# Shaping a minibinder for the acetylase RimI

The target is RimI, the ribosomal protein S18 acetylase from Cyclobacteriaceae. The binding site spans its N-terminal strand, neighbouring strands and flanking helices, with nonpolar side chains bordered by polar and charged ones.

Target sequence: MIDIIPANVEDLIHVQSIAHRTWPHTFGEILSPEQIRYMLNWMYSLETLEKQASDGYLFFLAEENGENLGFTGIEVNQEPGKTKIHKIYILPTAQGKGIGKKLIQAIKDIALENKQISLSLNVNKYNTGAIAFYEYLGFVNIKEEVIDIGNGYVMDDYVFELKL

Starting binder, three helices in 65 residues: NTAFLILVAKVVWMLTKEQRKEYQKVLAKAQSEVRKAKSPEEREAKKAEAKKTVTDFLKAQRAQQ

Folding the sequences together gives this model.
Amino acid sequence: MIDIIPANVEDLIHVQSIAHRTWPHTFGEILSPEQIRYMLNWMYSLETLEKQASDGYLFFLAEENGENLGFTGIEVNQEPGKTKIHKIYILPTAQGKGIGKKLIQAIKDIALENKQISLSLNVNKYNTGAIAFYEYLGFVNIKEEVIDIGNGYVMDDYVFELKL
Amino acid sequence: NTAFLILVAKVVWMLTKEQRKEYQKVLAKAQSEVRKAKSPEEREAKKAEAKKTVTDFLKAQRAQQ
């Protein structure tokens, strides 16, 4: 049985661990190992994660029998009425268990009860598996973004939206 | 479980930074008790206790506003 639980500050190391164990699998054919390492060190340092939690990010873990299998980090009302899904990752060994759908459903319920009118997220435009998953859930590609992240690297993203 | 996550989100995103730090301490303490469970039955009981502790804290924070 998979539970969705709030992550506390001591759980942020588990969020970091899942990201490090997931990103090579997810992005290994899209991004260089150097870019993956740069982005993981930048976005998933404990200092960064702790500051995000302090600044209003809500982190949740997908847990089964004491094992953390995935996580999400969200921001309610990032813009008026819009909840942003900043992070959502499931361990490769735990994919196919409906964890992504459970995480998204929890976020939808949170957003609806907080009078939000949409969910949004960024997805790398070459991450075709994730794109197919979000489209299946009813997200729509509304925009393309190229984000300069320094060091000569960019993020080549679609912005997806689910109207609630 | 959904009602609990909704309450967490409703209260926590509107808290001050100082109140969020206190929430984090309460949450961490409550969840550490769950990790001490020695059986599936004990684990479920401790999860219910942790949810109640955190729920009581969040309701108290909301009532102060």

All structures and outcomes here are computed, and none has been confirmed by experiment. Each trial makes substitutions in the binder and is compared with the working design, the best one so far.

## Trial 1

Problem: With alanine in place of Ile6, is the binder predicted to bind less or more avidly?

Solution: About equally, so the working design stands. On the first helix, Ile6 rests against target Asp109 and Glu113, while alanine reaches only Glu113. Binder Leu5 gains contact with target Ile110, which may compensate.

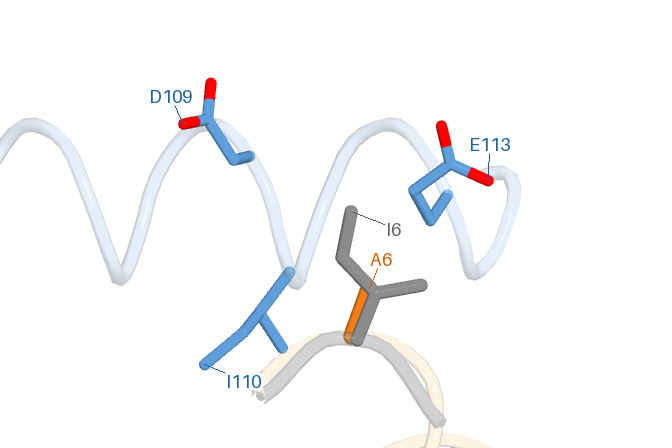
Alanine in place of Ile6 near target Asp109, Ile110 and Glu113, with the old side chain gray, the new one orange and target residues blue. These views use one predicted model apiece and draw its polar contacts as dashes; the discussion ignores those that don't recur across predictions.

## Trial 2

Problem: Do leucine in place of Val12 and asparagine in place of Leu27 impair predicted binding?

Solution: Yes, severely, and the binder has no reliable placement. Val12, on the first helix, meets target Leu58; Leu27, on the second, covers target Pro6 and Asn8. Crowding at the former or polarity at the latter could be responsible.

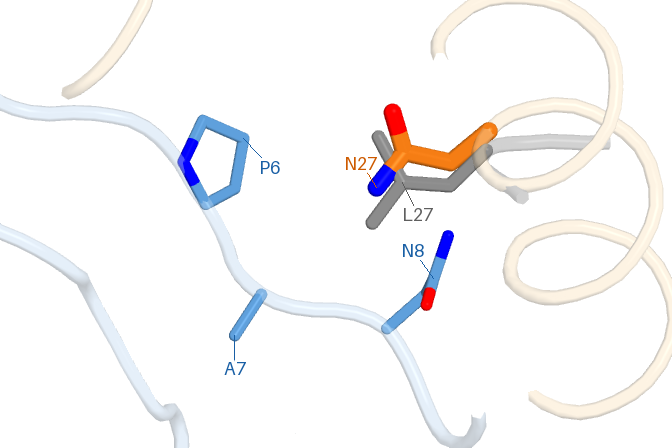
Asparagine in place of Leu27 near target Pro6, Ala7 and Asn8.

## Trial 3

Problem: What does glutamine in place of Leu27 do to predicted binding?

Solution: It weakens it greatly, leaving the complex uncertain. This substitution comes alone, so Leu27 itself matters. A polar amide is probably a poor partner for the nonpolar ring of target Pro6.

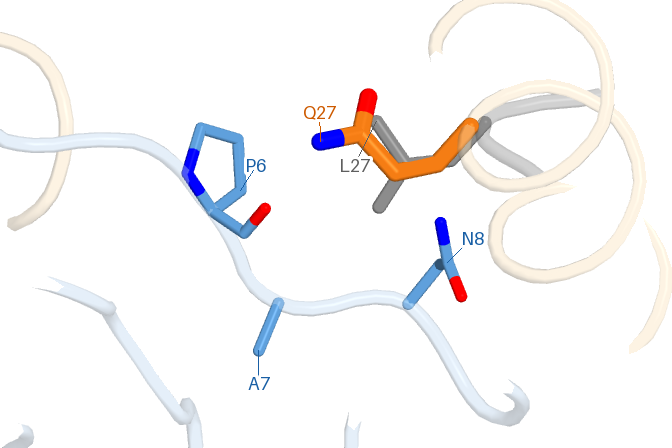
Glutamine in place of Leu27, overlaid on the earlier pose near target Pro6, Ala7 and Asn8.

## Trial 4

Problem: If I introduce aspartate in place of Leu27, does predicted binding go down?

Solution: Yes, it drops steeply, and no convincing arrangement emerges. Covering target Pro6 as leucine does would likely strip water from the carboxylate without offering it an opposite charge.

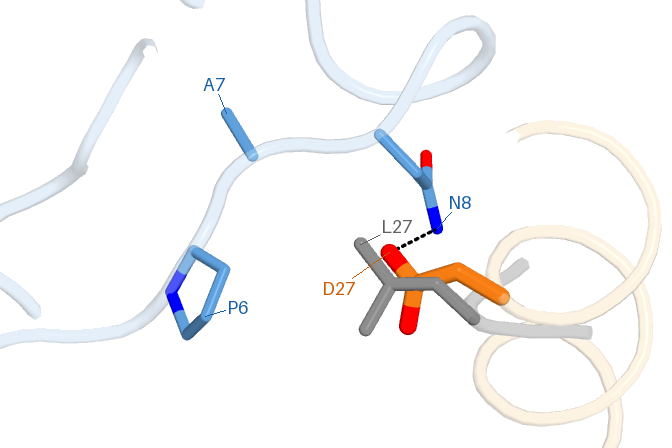
Aspartate in place of Leu27 near target Pro6, Ala7 and Asn8.

## Trial 5

Problem: Weaker or stronger in the prediction: the binder with alanine in place of Leu5?

Solution: Neither, and the working design is unchanged. Leu5, on the first helix, lies against target Ile4, Ile5 and Phe60, and alanine loses Ile5. Binder Thr2 picks up target Ile4 and Ala106, perhaps offsetting the smaller side chain.

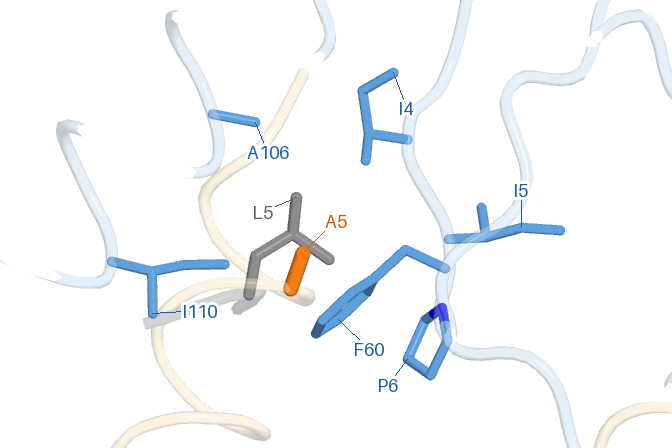
Alanine in place of Leu5 near target Ile4, Ile5 and Phe60.

## Trial 6

Problem: Is the variant with tyrosine in place of Thr2 expected to bind less or more avidly?

Solution: More avidly, and it becomes the working design. In the N-terminal loop, threonine touches only target Asp109. Tyrosine instead lies against target Ile4, Gln105 and Ala106 and hydrogen bonds to the backbone of Lys102. A ring tipped with a hydroxyl seems to suit this partly polar surface.

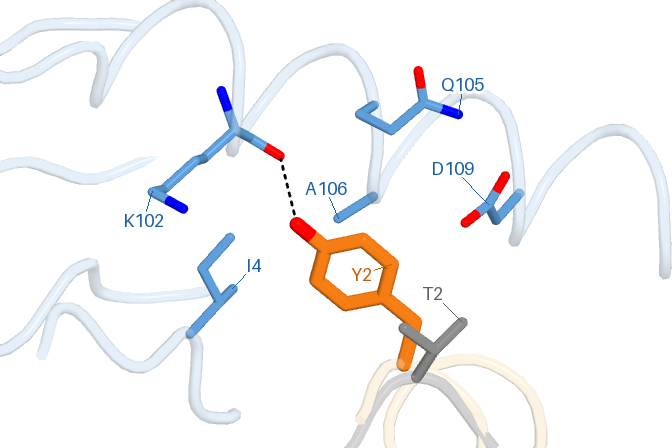
Tyrosine in place of Thr2 near target Ile4, Lys102, Gln105 and Ala106.

## Trial 7

Problem: Do arginine in place of Leu27 and histidine in place of Arg43 impair modelled binding?

Solution: Yes, heavily, with no dependable docking. One substitution puts a charge where leucine covers target Pro6; the other removes the third-helix arginine that pairs with target Glu63. Earlier trials suggest losing Leu27 could suffice, but the effects are not separated.

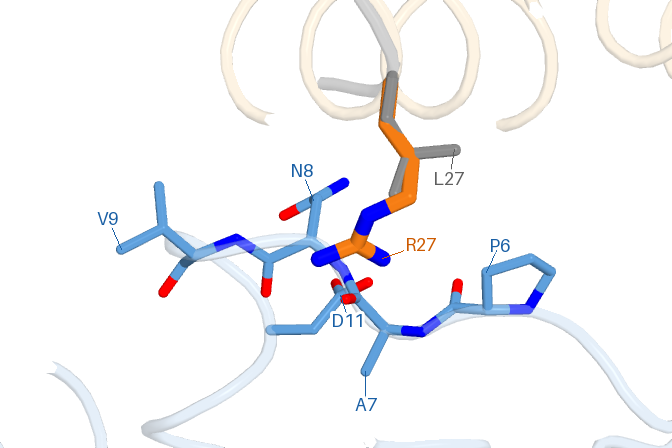
Arginine in place of Leu27, overlaid on the earlier pose near target Pro6, Asn8 and Asp11.

## Trial 8

Problem: What does glutamate in place of Val11 do to computed binding?

Solution: It weakens it. Neither side chain makes lasting contact with the target from this first-helix position, so the contacts offer no explanation. A disturbance of the binder's own fold is possible.

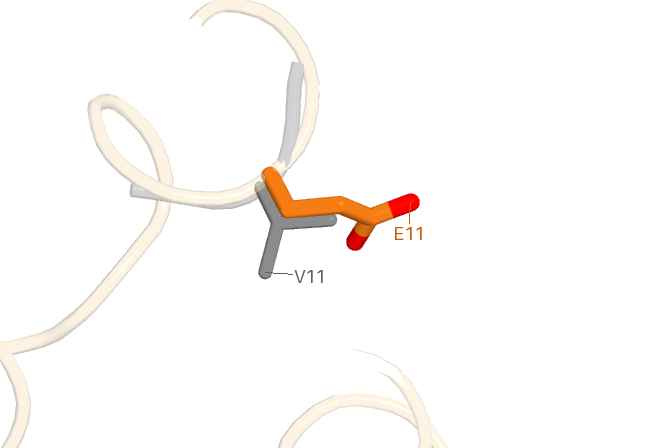
Glutamate in place of Val11, with no target residue close enough to draw.

## Trial 9

Problem: If I introduce threonine in place of Tyr2 and isoleucine in place of Val8, does predicted binding go down?

Solution: No, it holds about steady, and the working design stays. Threonine gives up tyrosine's contacts and returns to target Asp109. On the first helix, isoleucine presses against target Pro6, which valine only grazes. A loss and a gain may be cancelling.

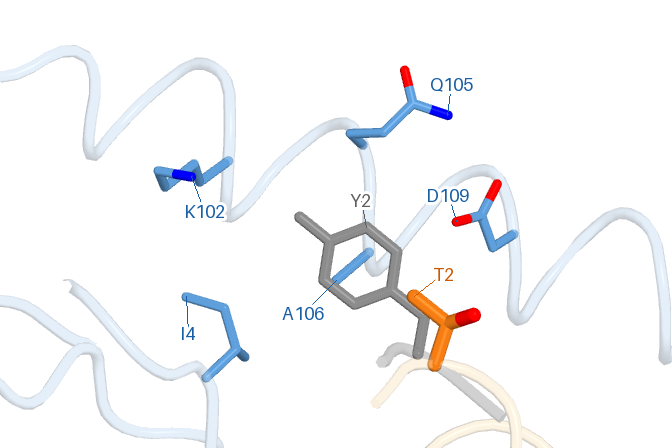
Threonine in place of Tyr2 near target Ile4, Lys102, Ala106 and Asp109.

## Trial 10

Problem: Weaker or stronger in the prediction: the binder with arginine in place of Gln24?

Solution: Much weaker, and its position becomes uncertain. From the second helix, Gln24 fits against target Asn8 and Val9 and hydrogen bonds to the Val9 backbone. Arginine is longer and cannot accept a hydrogen bond with its side chain, so it probably cannot reproduce that fit.

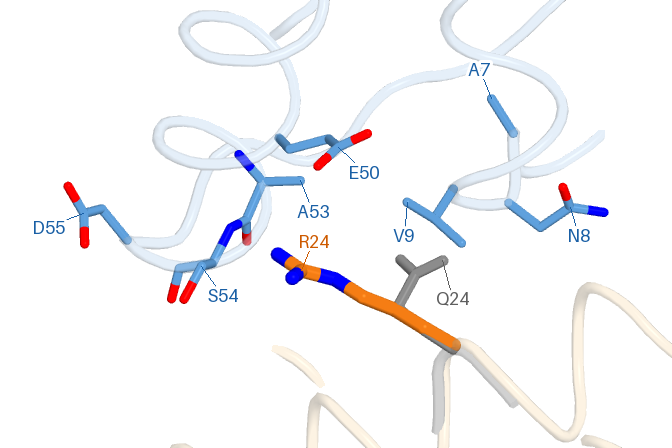
Arginine in place of Gln24, overlaid on the earlier pose near target Asn8 and Val9.

## Trial 11

Problem: With tryptophan in place of Tyr2, is binding expected to be less or more avid?

Solution: Far less avid. Tryptophan keeps target Ile4 and Ala106 and touches Lys102, but loses Gln105 and trades the Lys102 backbone hydrogen bond for one to Asp109. Binder Arg43 also loses its salt bridge to target Glu63. The larger ring may shift the binder unfavorably.

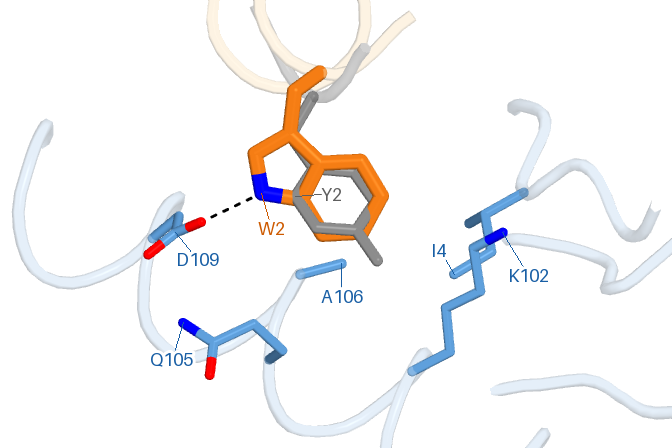
Tryptophan in place of Tyr2 near target Ile4, Lys102, Ala106 and Asp109.

## Trial 12

Problem: Does threonine in place of Leu27 impair predicted binding?

Solution: Yes, sharply, and the model finds no trustworthy complex. Short and partly polar, threonine presumably cannot cover target Pro6 and Asn8 as leucine does.

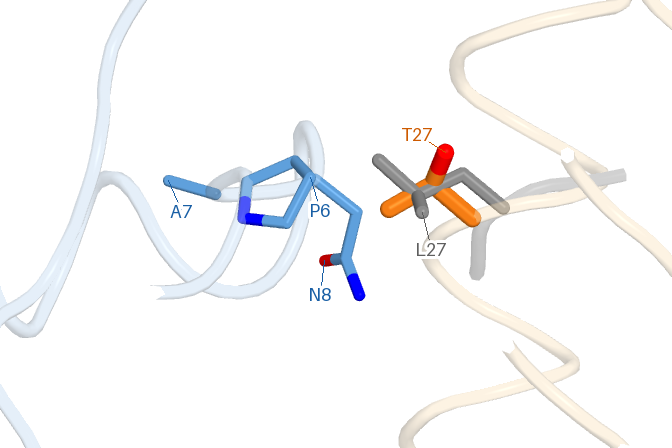
Threonine in place of Leu27, overlaid on the earlier pose near target Pro6, Ala7 and Asn8.

## Trial 13

Problem: What does asparagine in place of Ala9 do to modelled binding?

Solution: It weakens it greatly, leaving no settled placement. Ala9, on the first helix, sits against target Ile110. A larger, polar side chain probably lacks both room and hydrogen-bond partners there.

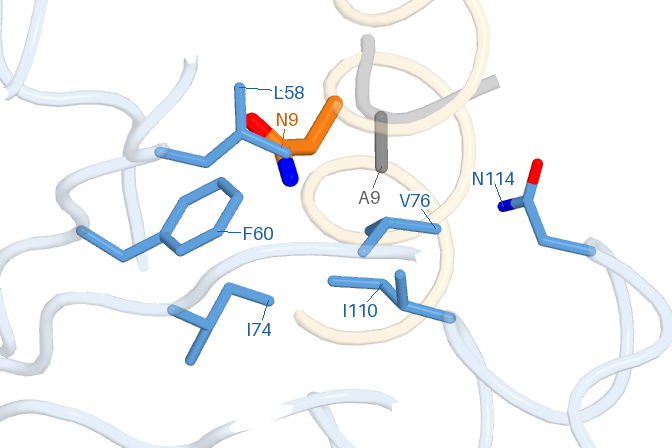
Asparagine in place of Ala9, overlaid on the earlier pose near target Leu58, Phe60 and Ile110.

## Trial 14

Problem: If I introduce aspartate in place of Tyr23, does predicted binding go down?

Solution: Yes, a long way, and the docking becomes unreliable. Tyr23, on the second helix, only brushes target Pro6, which hardly explains the loss. Its ring may help hold the binder's helices together.

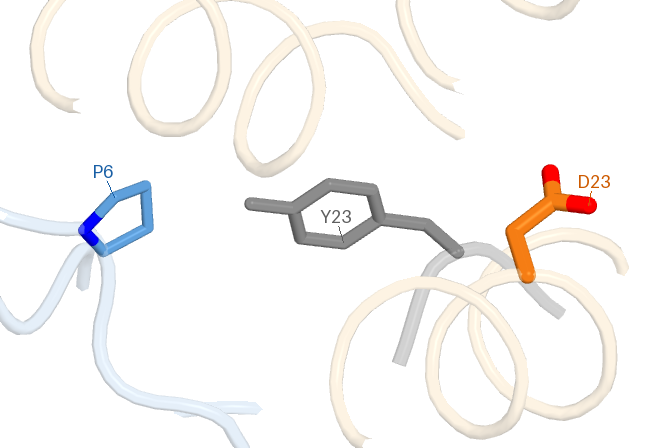
Aspartate in place of Tyr23, overlaid on the earlier pose near target Pro6.

## Trial 15

Problem: Weaker or stronger in the prediction: the binder with isoleucine in place of Trp13?

Solution: Much stronger, and this becomes the working design. From the first helix, tryptophan contacts target Val76 and Asn77 and hydrogen bonds to Asn114. Isoleucine keeps Val76 and adds Leu58. A compact fit against these nonpolar strand residues apparently outweighs the lost hydrogen bond.

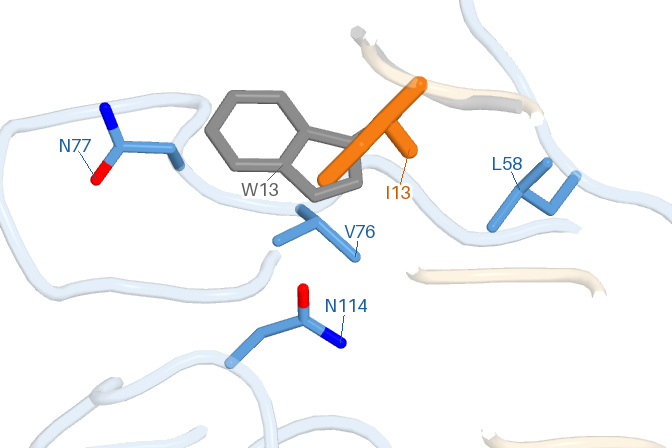
Isoleucine in place of Trp13 near target Leu58, Val76, Asn77 and Asn114.

## Trial 16

Problem: With isoleucine in place of Leu5 and glycine in place of Ile6, is predicted binding less or more avid?

Solution: Far less avid. The new Ile5 loses target Ile5 and Pro6 while gaining Ile110. Glycine only skims the target helix where Ile6 meets Asp109, Ile110 and Glu113. Since alanine was tolerated at each position, isoleucine's branching or glycine's tendency to loosen helices may matter more than lost bulk.

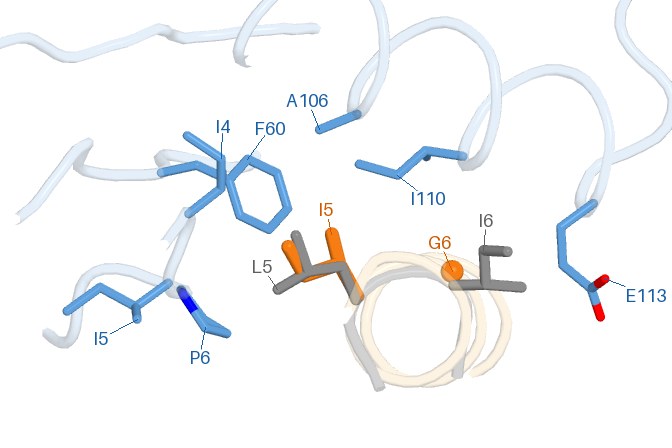
Isoleucine in place of Leu5 and glycine in place of Ile6 near target Ile4, Phe60, Ile110 and Glu113.

## Trial 17

Problem: Do arginine in place of Tyr2 and isoleucine in place of Leu27 impair computed binding?

Solution: Yes, greatly. Arginine forms salt bridges with target Asp109 and Glu113 but abandons tyrosine's contacts. Isoleucine still covers target Pro6 and Asn8, consistent with a nonpolar side chain preserving the pose. Either substitution could cause the loss, and the new salt bridges do not prevent it.

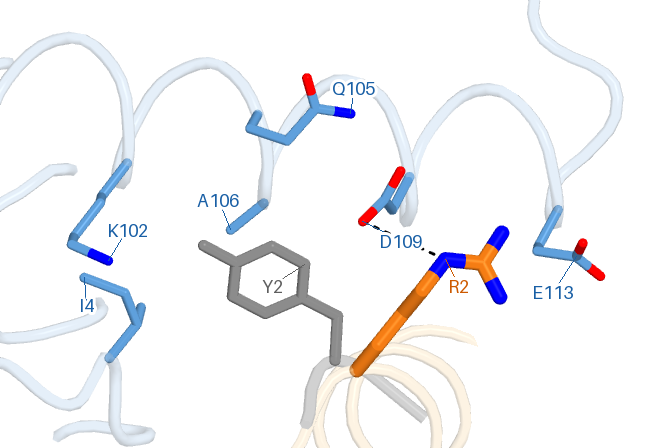
Arginine in place of Tyr2 near target Ile4, Asp109 and Glu113.

## Trial 18

Problem: What do alanine in place of Ile6 and alanine in place of Glu33 do to predicted binding?

Solution: They strengthen it, and both are carried forward. Ala6 keeps only target Glu113, while binder Leu5 gains target Ile110 and binder Tyr2 gains target Asp109, including a backbone hydrogen bond. Elsewhere, binder Val12 leaves target Leu58, and binder Lys17 and Lys47 lose salt bridges to target Asp55 and Glu63. Position 33, on the second helix, makes no lasting target contact either way. Ala6 alone was neutral in an earlier design, so neither substitution can take sole credit.

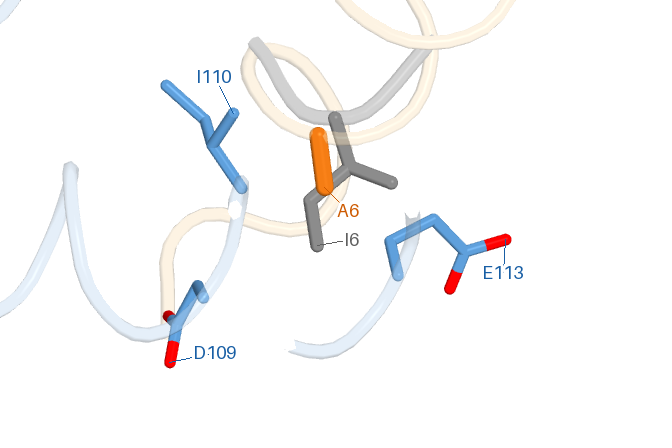
Alanine in place of Ile6 near target Asp109, Ile110 and Glu113.

## The final design

The best design carries Tyr2, Ala6, Ile13 and Ala33. It is predicted to bind far better than the starting binder, with a confidently modelled interface.

Final sequence: NYAFLALVAKVVIMLTKEQRKEYQKVLAKAQSAVRKAKSPEEREAKKAEAKKTVTDFLKAQRAQQ

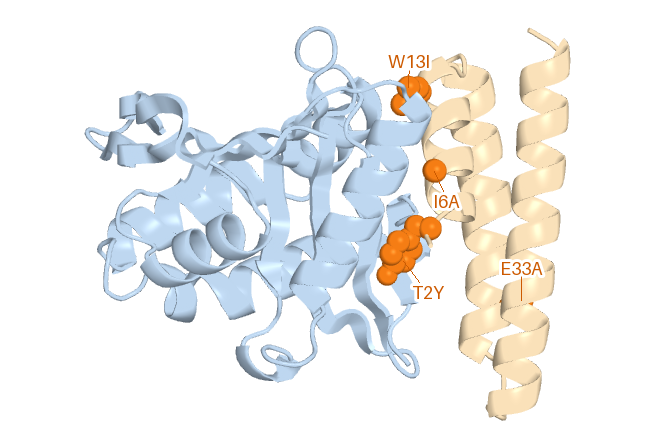
The final complex, with the target pale blue, the binder pale orange and the side chains that differ from the start as orange spheres.

## What this target wants from a binder

The predictions favor a first helix with compact nonpolar side chains: alanine at binder position 9 against target Ile110, and isoleucine at 13 against target Leu58. Binder Leu5 spans target Ile4, Phe60 and Ile110, although alanine is tolerated there, as it is at position 6. At position 2, they favor tyrosine against target Ile4, Gln105 and Ala106.

On the second helix, they favor binder Leu27 over target Pro6 and Asn8, with binder Gln24 hydrogen bonding to the target Val9 backbone. Binder Gln31 adds hydrogen bonds to target Pro6 and Asn8, and binder Lys10, Arg35 and Lys47 pair with the target's acidic rim, though these four are not varied.

The predictions disfavor polar or charged residues at binder position 27, asparagine at 9, arginine at 24 and tryptophan at 2 or 13. They also argue against acidic replacements for binder Val11 and Tyr23, even though those residues make little or no contact with the target.